# A helical minibinder against an Agaricomycetes antifreeze protein

A binder at this site on an Agaricomycetes antifreeze protein has to cover a surface of mixed chemistry. The target's strands set acidic and amide side chains among hydrophobic ones, and covering a polar group costs it its water unless the binder supplies a partner.

Target sequence: MFSVGIYSLIAPMIVSVVQAAGPAAINLGTAGNFTILAKSGISTVPNSDITGNIGVSPSSGTSLTGFALTISPSGVFATSAQVSGSLLAADFAAPTSSQLSTAIVDMQTAFKNGTSRVHPNSRNLLAGRLTSQTLSPGLYKWTSGVTVTTSLTLNGTENDVWIFQIQKNLVFATGAETILAGGALSKNVFWVVSGSVDLLASASLEGVILGGTEIALVTGALVNGRIFSQTAVTLQQSVVNPNQ

Starting design, a 93-residue minibinder: MSLFSLPLAFFRLLKKFLKKNPDDPSSEGLFRLLKEFFKENPDISEEERELYIEFVKEVIEDISKNGGRFSQNKFYQAYKKFRKRMLKYKEKQ

The two are predicted to dock like this:
């Protein structure tokens, strides 16, 4: 005698949840024309190597420190052996002041856009103590500071975005690095930091830094990306290559 | 003098050469630059020289894989690896 249970109802349709490819990228506007943009100053302990243009506003060209500036004949920009593009400051000849004012507003808008993103995929991951972690694309929020030791791997495709909202300070320990895996691109990595950013000796970071306060690159640090500070940027024999 | 003073100096020298010769840069030219750099900096040890050679070889290989064209992003990634190897070497002293 047999009881054949009903084994097949309609097999549940597996609805693949199409995971969004992470959040939308932060629009940099005209700030994206700058490798480094800051309000109160950019200083270097020579020789650093910066690719692209750098600017300060509303601060003057005297806040571009350690570059041994050569002012162009037009007075519109300066040059330095440490910078492949132009150095711009708010007291340079027209149209530099108005161009910088627009870029600074766009930098502020980008920072507010980054801090205002909601519904993080992860909140206070590992209490901000990241070591040898691999992260999928997404919006990550810390109400604390964040320290990266050893490495942080970002695994995704070329259109995937990481946004790190950090309410306090970001520190990359000596030699700590970002690793891009799969097809991940540095231009799609955003570090939105309300406190300070310190990349310690030989540390390397991939992405765009949107900082509310000082950003410091200690001797031998490397950024593949762009650096935007509401205050100041300090470099010590460091490399900054924009994430094109 | 910092740990990365000479590596950064070579990086900047090599970058200038590659930007001036972005299409099919000569491997002989790259190794000539390296040879001249060693002549001007004789205190670089044999072990350190191997790290510079590995860096140049990686740059040559990346160019070959890219149809003979210079890629700035691949160059910076090669330099990142070179710096990491140099840091590791110096820590073993």
């Amino acid at each position: 005698m047999f009881s054949v249970g009903i084994y097949s109802l309609i097999a549940p349709m597996i609805v693949s949840v199409v995971q969004a490819a992470g959040p939308a990228a932060i629009n940099l506007g005209t700030a994206g024309n700058f490798t480094i943009l800051a309000k109160s100053g950019i200083s270097t302990v020579p020789n650093s190597d910066i690719t692209g243009n750098i600017g300060v506003s509303p601060s003057s060209g005297t806040s571009l420190t350690g570059f041994a500036l050569t002012i162009s004949p037009s007075g519109v920009f300066a040059t330095s052996a440490q910078v492949s593009g132009s150095l711009l400051a708010a007291d340079f000849a027209a149209p530099t002041s108005s161009q910088l004012s627009t870029a600074i507003v766009d930098m502020q808008t980008a920072f507010k856009n980054g801090t205002s993103r909601v519904h993080p995929n992860s909140r206070n991951l590992l209490a901000g103590r990241l070591t040898s972690q691999t992260l999928s694309p997404g919006l990550y929020k810390w109400t604390s500071g964040v320290t990266v030791t050893t490495s942080l791997t970002l695994n995704g495709t070329e259109n995937d975005v990481w946004i790190f909202q950090i309410q306090k300070n970001l520190v990359f320990a000596t030699g700590a690095e970002t690793i891009l895996a799969g097809g991940a691109l540095s231009k799609n990595v955003f570090w939105v930091v309300s406190g300070s950013v310190d990349l310690l000796a030989s540390a390397s970071l991939e992405g765009v830094i949107l900082g509310g306060t000082e950003i410091a690159l200690v001797t031998g640090a490397l950024v593949n990306g762009r650096i935007f500070s509401q205050t100041a940027v300090t470099l010590q024999q460091s490399v900054v290559n924009p994430n094109q | 003098m910092s740990l990365f003073s000479l590596p950064l100096a070579f990086f900047r020298l090599l970058k200038k050469f590659l930007k001036k010769n972005p299409d099919d840069p000569s491997s002989e030219g790259l190794f000539r630059l390296l040879k001249e750099f060693f002549k001007e900096n004789p205190d670089i040890s044999e072990e350190e020289r191997e790290l510079y050679i590995e860096f140049v070889k990686e740059v040559i290989e990346d160019i070959s894989k890219n149809g003979g064209r210079f890629s700035q992003n691949k160059f910076y990634q090669a330099y990142k690896k070179f710096r990491k190897r140099m840091l590791k070497y110096k820590e073993k002293q």

All structures and binding effects here come from computation, not measurement. The binder meets the target mainly through helices 1 and 4. Replacements are at binder positions, and the residues they contact belong to the target. Each mutant is made from, and compared with, the best design so far.

## Helices 1 and 4 against the strands

In the mutant with arginine in place of Asn73, arginine in place of Lys80 and glutamate in place of Arg83, predicted recognition of the target is far poorer. Originally, Lys80 forms a salt bridge with Glu206, and Arg83 hydrogen-bonds to the backbone of Ser202 and Gly220. Glutamate cannot donate such bonds, but the mutant has no reliable pose, and no single replacement can be blamed.

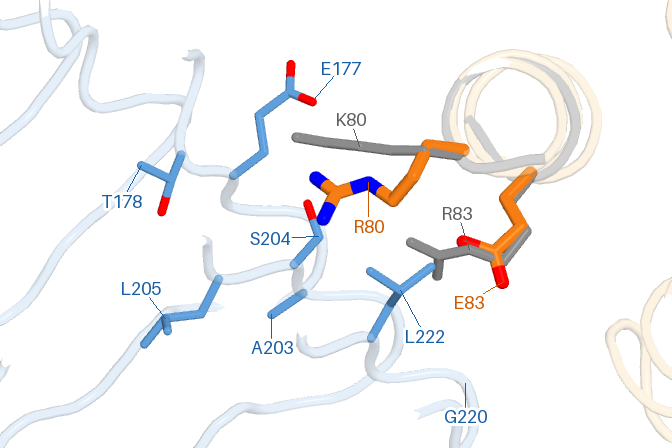
Arginine in place of Lys80 and glutamate in place of Arg83, laid onto the earlier pose near Glu177, Ser204 and Gly220, with old side chains gray, new ones orange and target residues blue. Dashes in these pictures mark polar contacts in a single prediction; some don't hold up in repeat predictions, and the text doesn't count them.

In comparison to the best design so far, still the starting one, the binder carrying glutamate in place of Ser5 shows essentially no change in predicted affinity. The serine has no steady contact and the glutamate only grazes Gln237, so Ser5 stays.

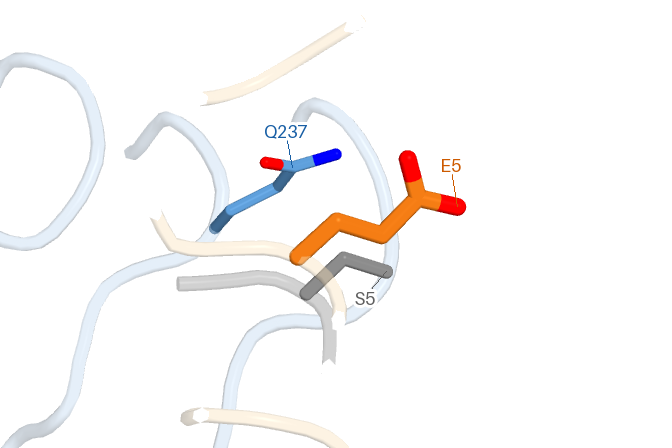
Glutamate in place of Ser5, with the target's Gln237.

With methionine in place of Arg12, leucine in place of Gln72 and phenylalanine in place of Asn73, modelled binding is far weaker, and no dependable pose emerges. Arg12 normally pairs with Asp49 and bonds to the Ala81 backbone, while Gln72 bonds to Asn241. The hydrophobic replacements probably leave these polar groups without partners.

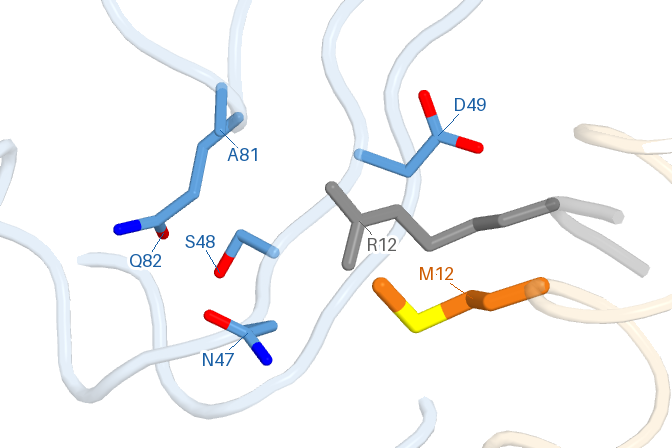
Methionine in place of Arg12, with the target's Asp49, Ala81 and neighbors.

A mutant combining threonine in place of Asn73, asparagine in place of Tyr76 and arginine in place of Tyr79 has far lower computed affinity. Tyr76 had covered Val239 and Asn241 and bonded to Thr51, and Tyr79 had rested on Leu222. Losing both rings plausibly uncovers hydrophobic surface, though the mutant's placement is too uncertain to show this.

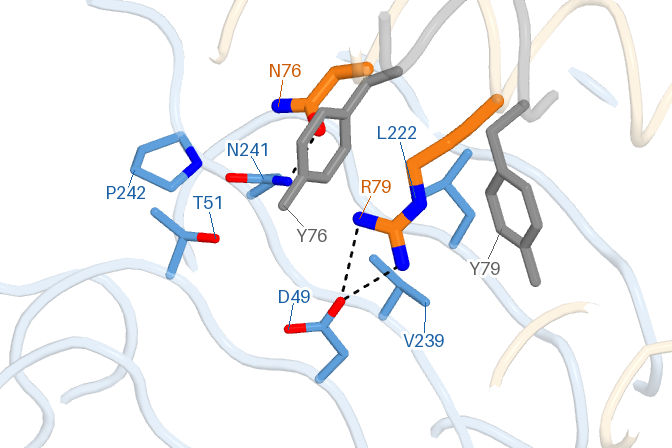
Asparagine in place of Tyr76 and arginine in place of Tyr79, with the target's Leu222, Val239 and Asn241.

The mutant with histidine in place of Lys80 has diminished predicted binding and no trustworthy pose. Lysine lies along Glu177 and Ser204 and reaches both Glu206 and the Thr178 backbone. Histidine is shorter and mostly uncharged at neutral pH, so it likely serves this acidic patch less well.

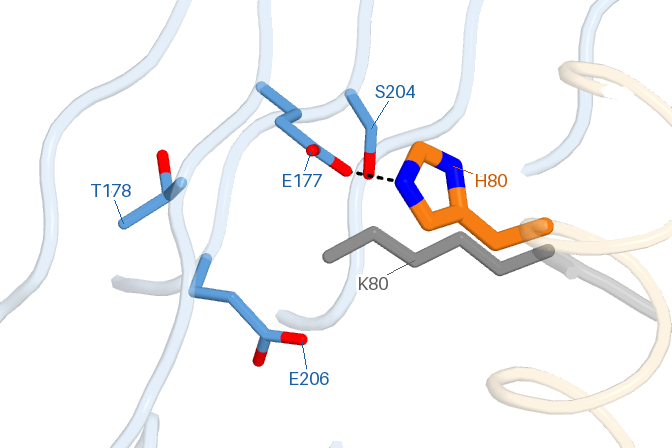
Histidine in place of Lys80, with the target's Glu177, Thr178, Ser204 and Glu206.

## Helix 1 along Asp49 and the loops

In the mutant with glutamate in place of Lys15, computed recognition of the target is far poorer. The lysine forms a salt bridge with Asp49 and a hydrogen bond with Thr51. No clear pose is found for the mutant, but repulsion between the new carboxylate and Asp49 is a reasonable inference.

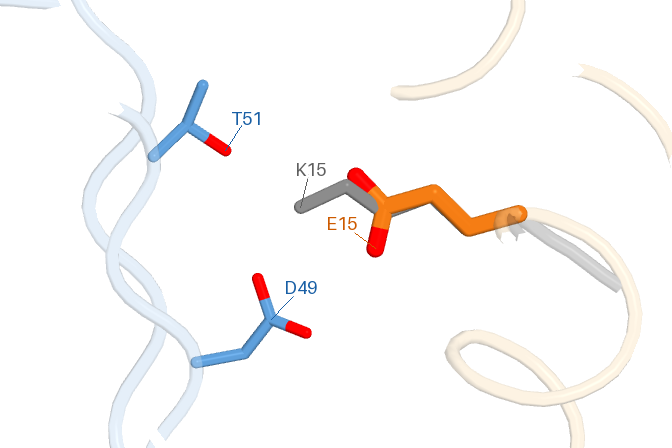
Glutamate in place of Lys15, laid onto the earlier pose beside the target's Asp49 and Thr51.

Compared with the best design so far, the binder carrying valine in place of Phe11 shows a loss of predicted affinity. The ring packs against Asp49 and Val239, whereas valine only brushes Asp49 and seems too short to span the gap. Helix 4 picks up contacts, including a Tyr76 bond to Asp49, but Tyr79 leaves Leu222.

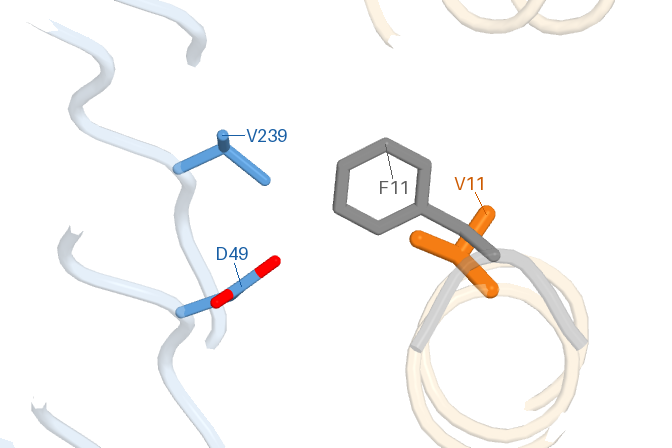
Valine in place of Phe11, with the target's Asp49 and Val239.

With tyrosine in place of Leu8, glutamate in place of Lys80 and glutamine in place of Arg83, binding is expected to be far weaker, and the pose is unresolved. Leu8 had touched Gln237, and Arg83 the loop backbone. Glutamate at position 80 would face Glu177 and Glu206, a likely source of repulsion, although its share of the loss is not isolated.

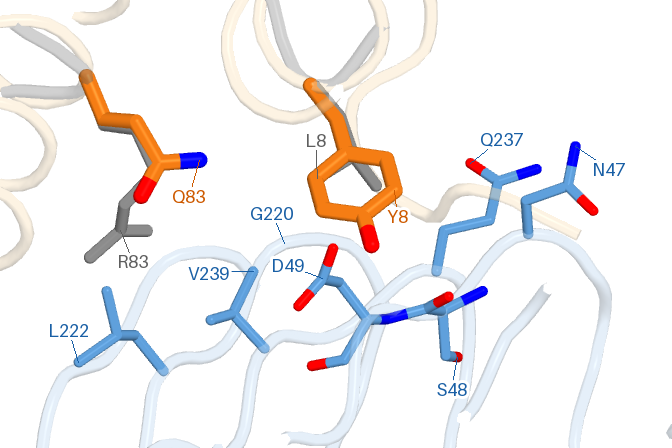
Tyrosine in place of Leu8 and glutamine in place of Arg83, laid onto the earlier pose near the target's Asp49, Gly220 and Gln237.

Tyrosine in place of Leu8, on its own, gives lower predicted affinity. The ring trades leucine's contact with Gln237 for packing on Asn47 and Val239 and bonds to the backbone of Asn47 and Asp49. Meanwhile Ser2 loses its bond to Gln237, Phe4 leaves Gly220, and Arg12 stops packing on Asp49. The larger side chain appears to gain contacts at its neighbors' expense.

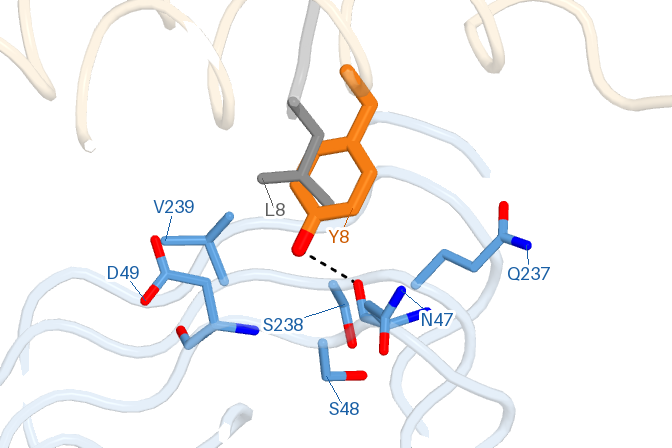
Tyrosine in place of Leu8, with the target's Asn47, Asp49, Gln237 and Val239.

The mutant with tyrosine in place of Phe4 has greatly enhanced predicted binding. The ring keeps Ser202 and Gly220 and now also reaches Thr219, while Lys80 gains packing on Leu222 and Arg83 on Gly220. A hydroxyl may suit these polar loops, but it shows no hydrogen bond, and the contacts only partly explain so large a gain. This becomes the best design so far.

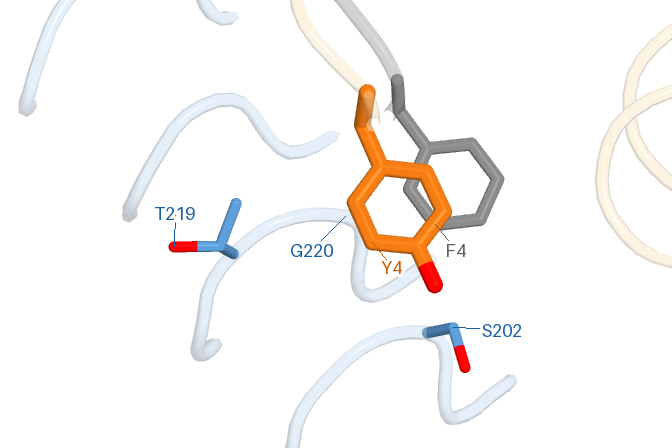
Tyrosine in place of Phe4, with the target's Ser202, Thr219 and Gly220.

In the mutant with arginine in place of Phe11, modelled recognition of the target is better. Arginine keeps the packing on Val239 and turns the contact with Asp49 into a salt bridge, apparently offering the reach that valine lacks plus a complementary charge. On helix 4, Asn73 switches from Asn241 to Asn224, and Glu206 bonds to Gln77 while losing its bridge with Lys80. Arg11 is carried forward alongside Tyr4.

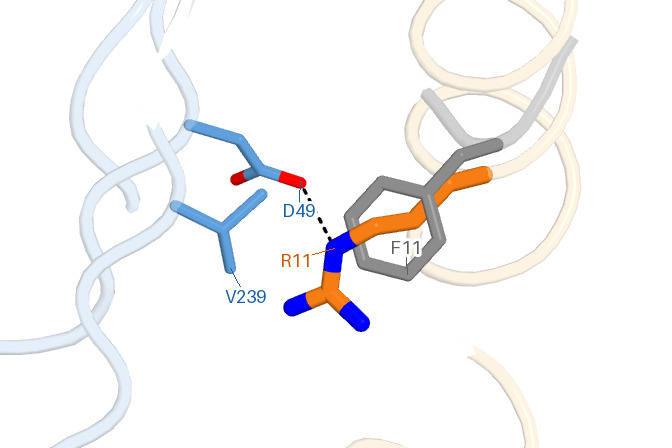
Arginine in place of Phe11, with the target's Asp49 and Val239.

## Around Glu206, Leu222 and Gln237

Relative to the best design so far, the binder carrying glutamate in place of Ser5, serine in place of Gln72 and tyrosine in place of Gln77 shows a gain in predicted affinity. Glu5 now bonds to and packs on Gln237, and Ser72 bonds to Asn241, which Gln72 by now only skims. Tyr77 keeps glutamine's bond to Glu206, packs against that residue and also bonds to Asn224. The credit cannot be divided, and Glu5 alone was neutral in the starting design. All three are kept.

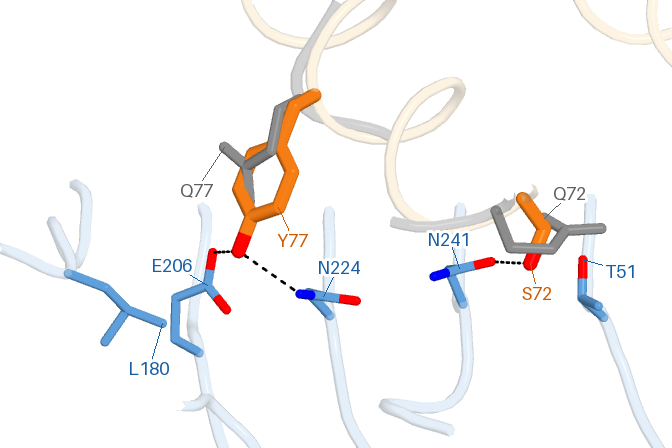
Tyrosine in place of Gln77 and serine in place of Gln72, with the target's Glu206, Asn224 and Asn241.

With histidine in place of Lys15, lysine in place of Tyr77 and threonine in place of Arg83, computed binding is weaker. His15 hydrogen-bonds to Asp49 but lacks lysine's salt bridge and its bonds to Thr51 and Ser84. Lys77 finds no steady partner despite the nearby Glu206, Thr83 hardly reaches Leu222, and Glu5 leaves Gln237. Any of these losses may contribute.

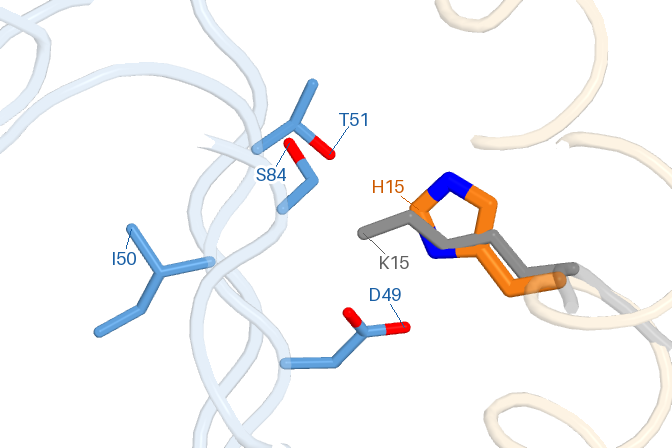
Histidine in place of Lys15, with the target's Asp49, Thr51 and Ser84.

A mutant with isoleucine in place of Leu3, phenylalanine in place of Tyr76 and isoleucine in place of Arg83 has similar predicted affinity and is not adopted. Position 3 makes no steady contact either way. Phe76 covers the same residues as tyrosine, including Leu222, Val223 and Val239, suggesting that the ring matters more than the hydroxyl. Ile83 gives up arginine's bond to Gly220 and most of its packing, so those contacts seem dispensable in this combination.

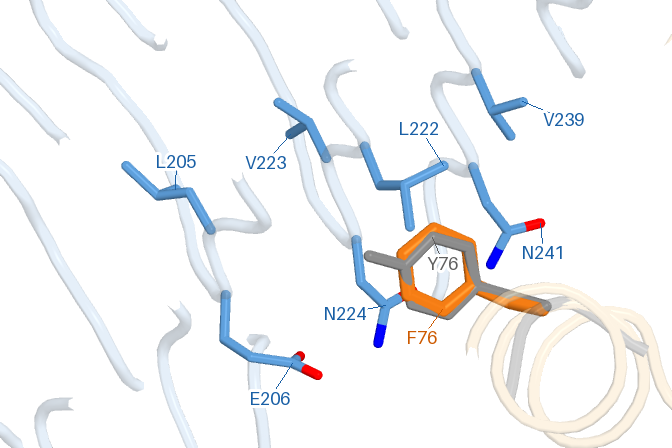
Phenylalanine in place of Tyr76, with the target's Leu222, Val223, Asn224, Val239 and Asn241.

In the mutant with glutamine in place of Asn73, predicted binding is preserved. The longer amide keeps the bond to Asn224 and adds one to the Pro242 backbone, perhaps offset by Lys19 leaving Ser84 and Tyr76 leaving Val239. Asn73 stays.

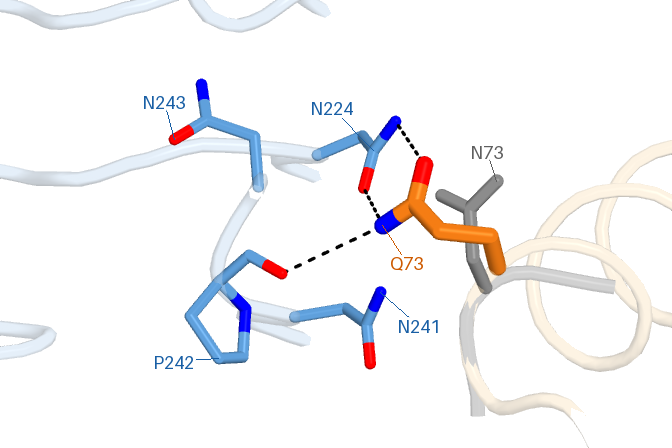
Glutamine in place of Asn73, with the target's Asn224, Asn241 and Pro242.

With methionine in place of Leu8, phenylalanine in place of Tyr77 and lysine in place of Arg83, recognition of the target is predicted to be far poorer. Lys83 still bonds to Gly220, but Phe77, lacking a hydroxyl, packs on Glu206 without bonding to it or to Asn224. Met8 moves from Gln237 to Ser48, Asp49 and Val239, and the contacts lost at positions 2, 4 and 12 echo the Tyr8 mutant. Either change could matter, and neither is isolated.

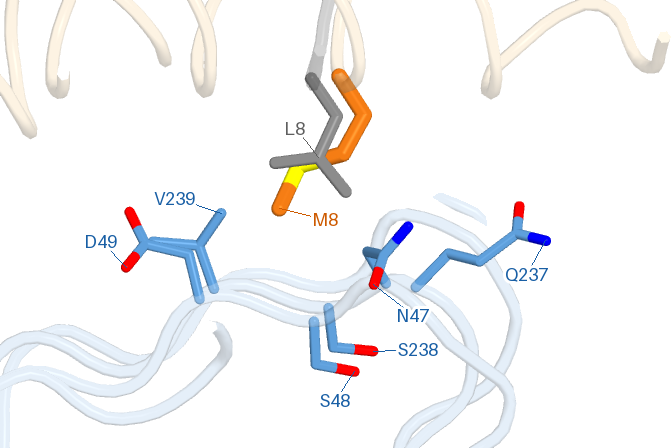
Methionine in place of Leu8, with the target's Ser48, Asp49, Gln237 and Val239.

## The whole interface

The best design overall carries Tyr4, Glu5, Arg11, Ser72 and Tyr77. Its interface is modelled with confidence, and it is predicted to bind far better than the starting design.

Final design: MSLYELPLAFRRLLKKFLKKNPDDPSSEGLFRLLKEFFKENPDISEEERELYIEFVKEVIEDISKNGGRFSSNKFYYAYKKFRKRMLKYKEKQ

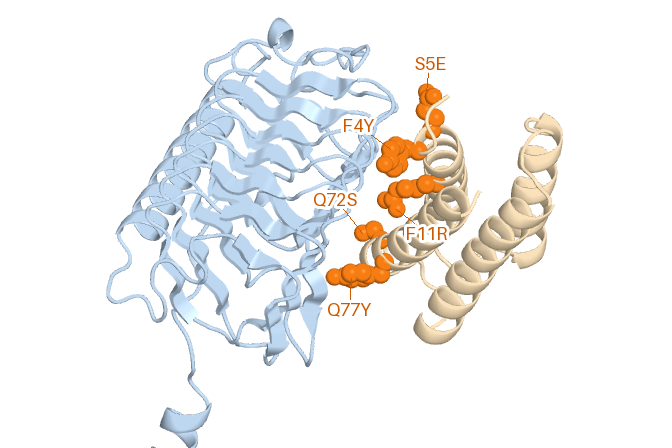
The final complex, with the target pale blue, the binder pale orange and side chains that differ from the start as orange spheres.

On helix 1, the predictions favor long, positively charged side chains around the target's Asp49: Arg11, which also covers Val239, and Lys15, with Arg12 alongside. They favor tyrosine at position 4, against Ser202, Thr219 and Gly220, and leucine at position 8, beside Gln237.

On helix 4, they favor an aromatic ring at position 76 over the hydrophobic strand residues and lysine at position 80 by Glu177. Tyrosine at 77, bonding to Glu206 and Asn224, and serine at 72, bonding to Asn241, are supported only as a group with Glu5. Position 73 accepts either amide, and position 83 appears to have some latitude.

The predictions argue against acidic residues facing the target's carboxylates, short side chains at position 11, extra bulk at position 8, and hydrophobic replacements that leave the target's polar groups unpaired.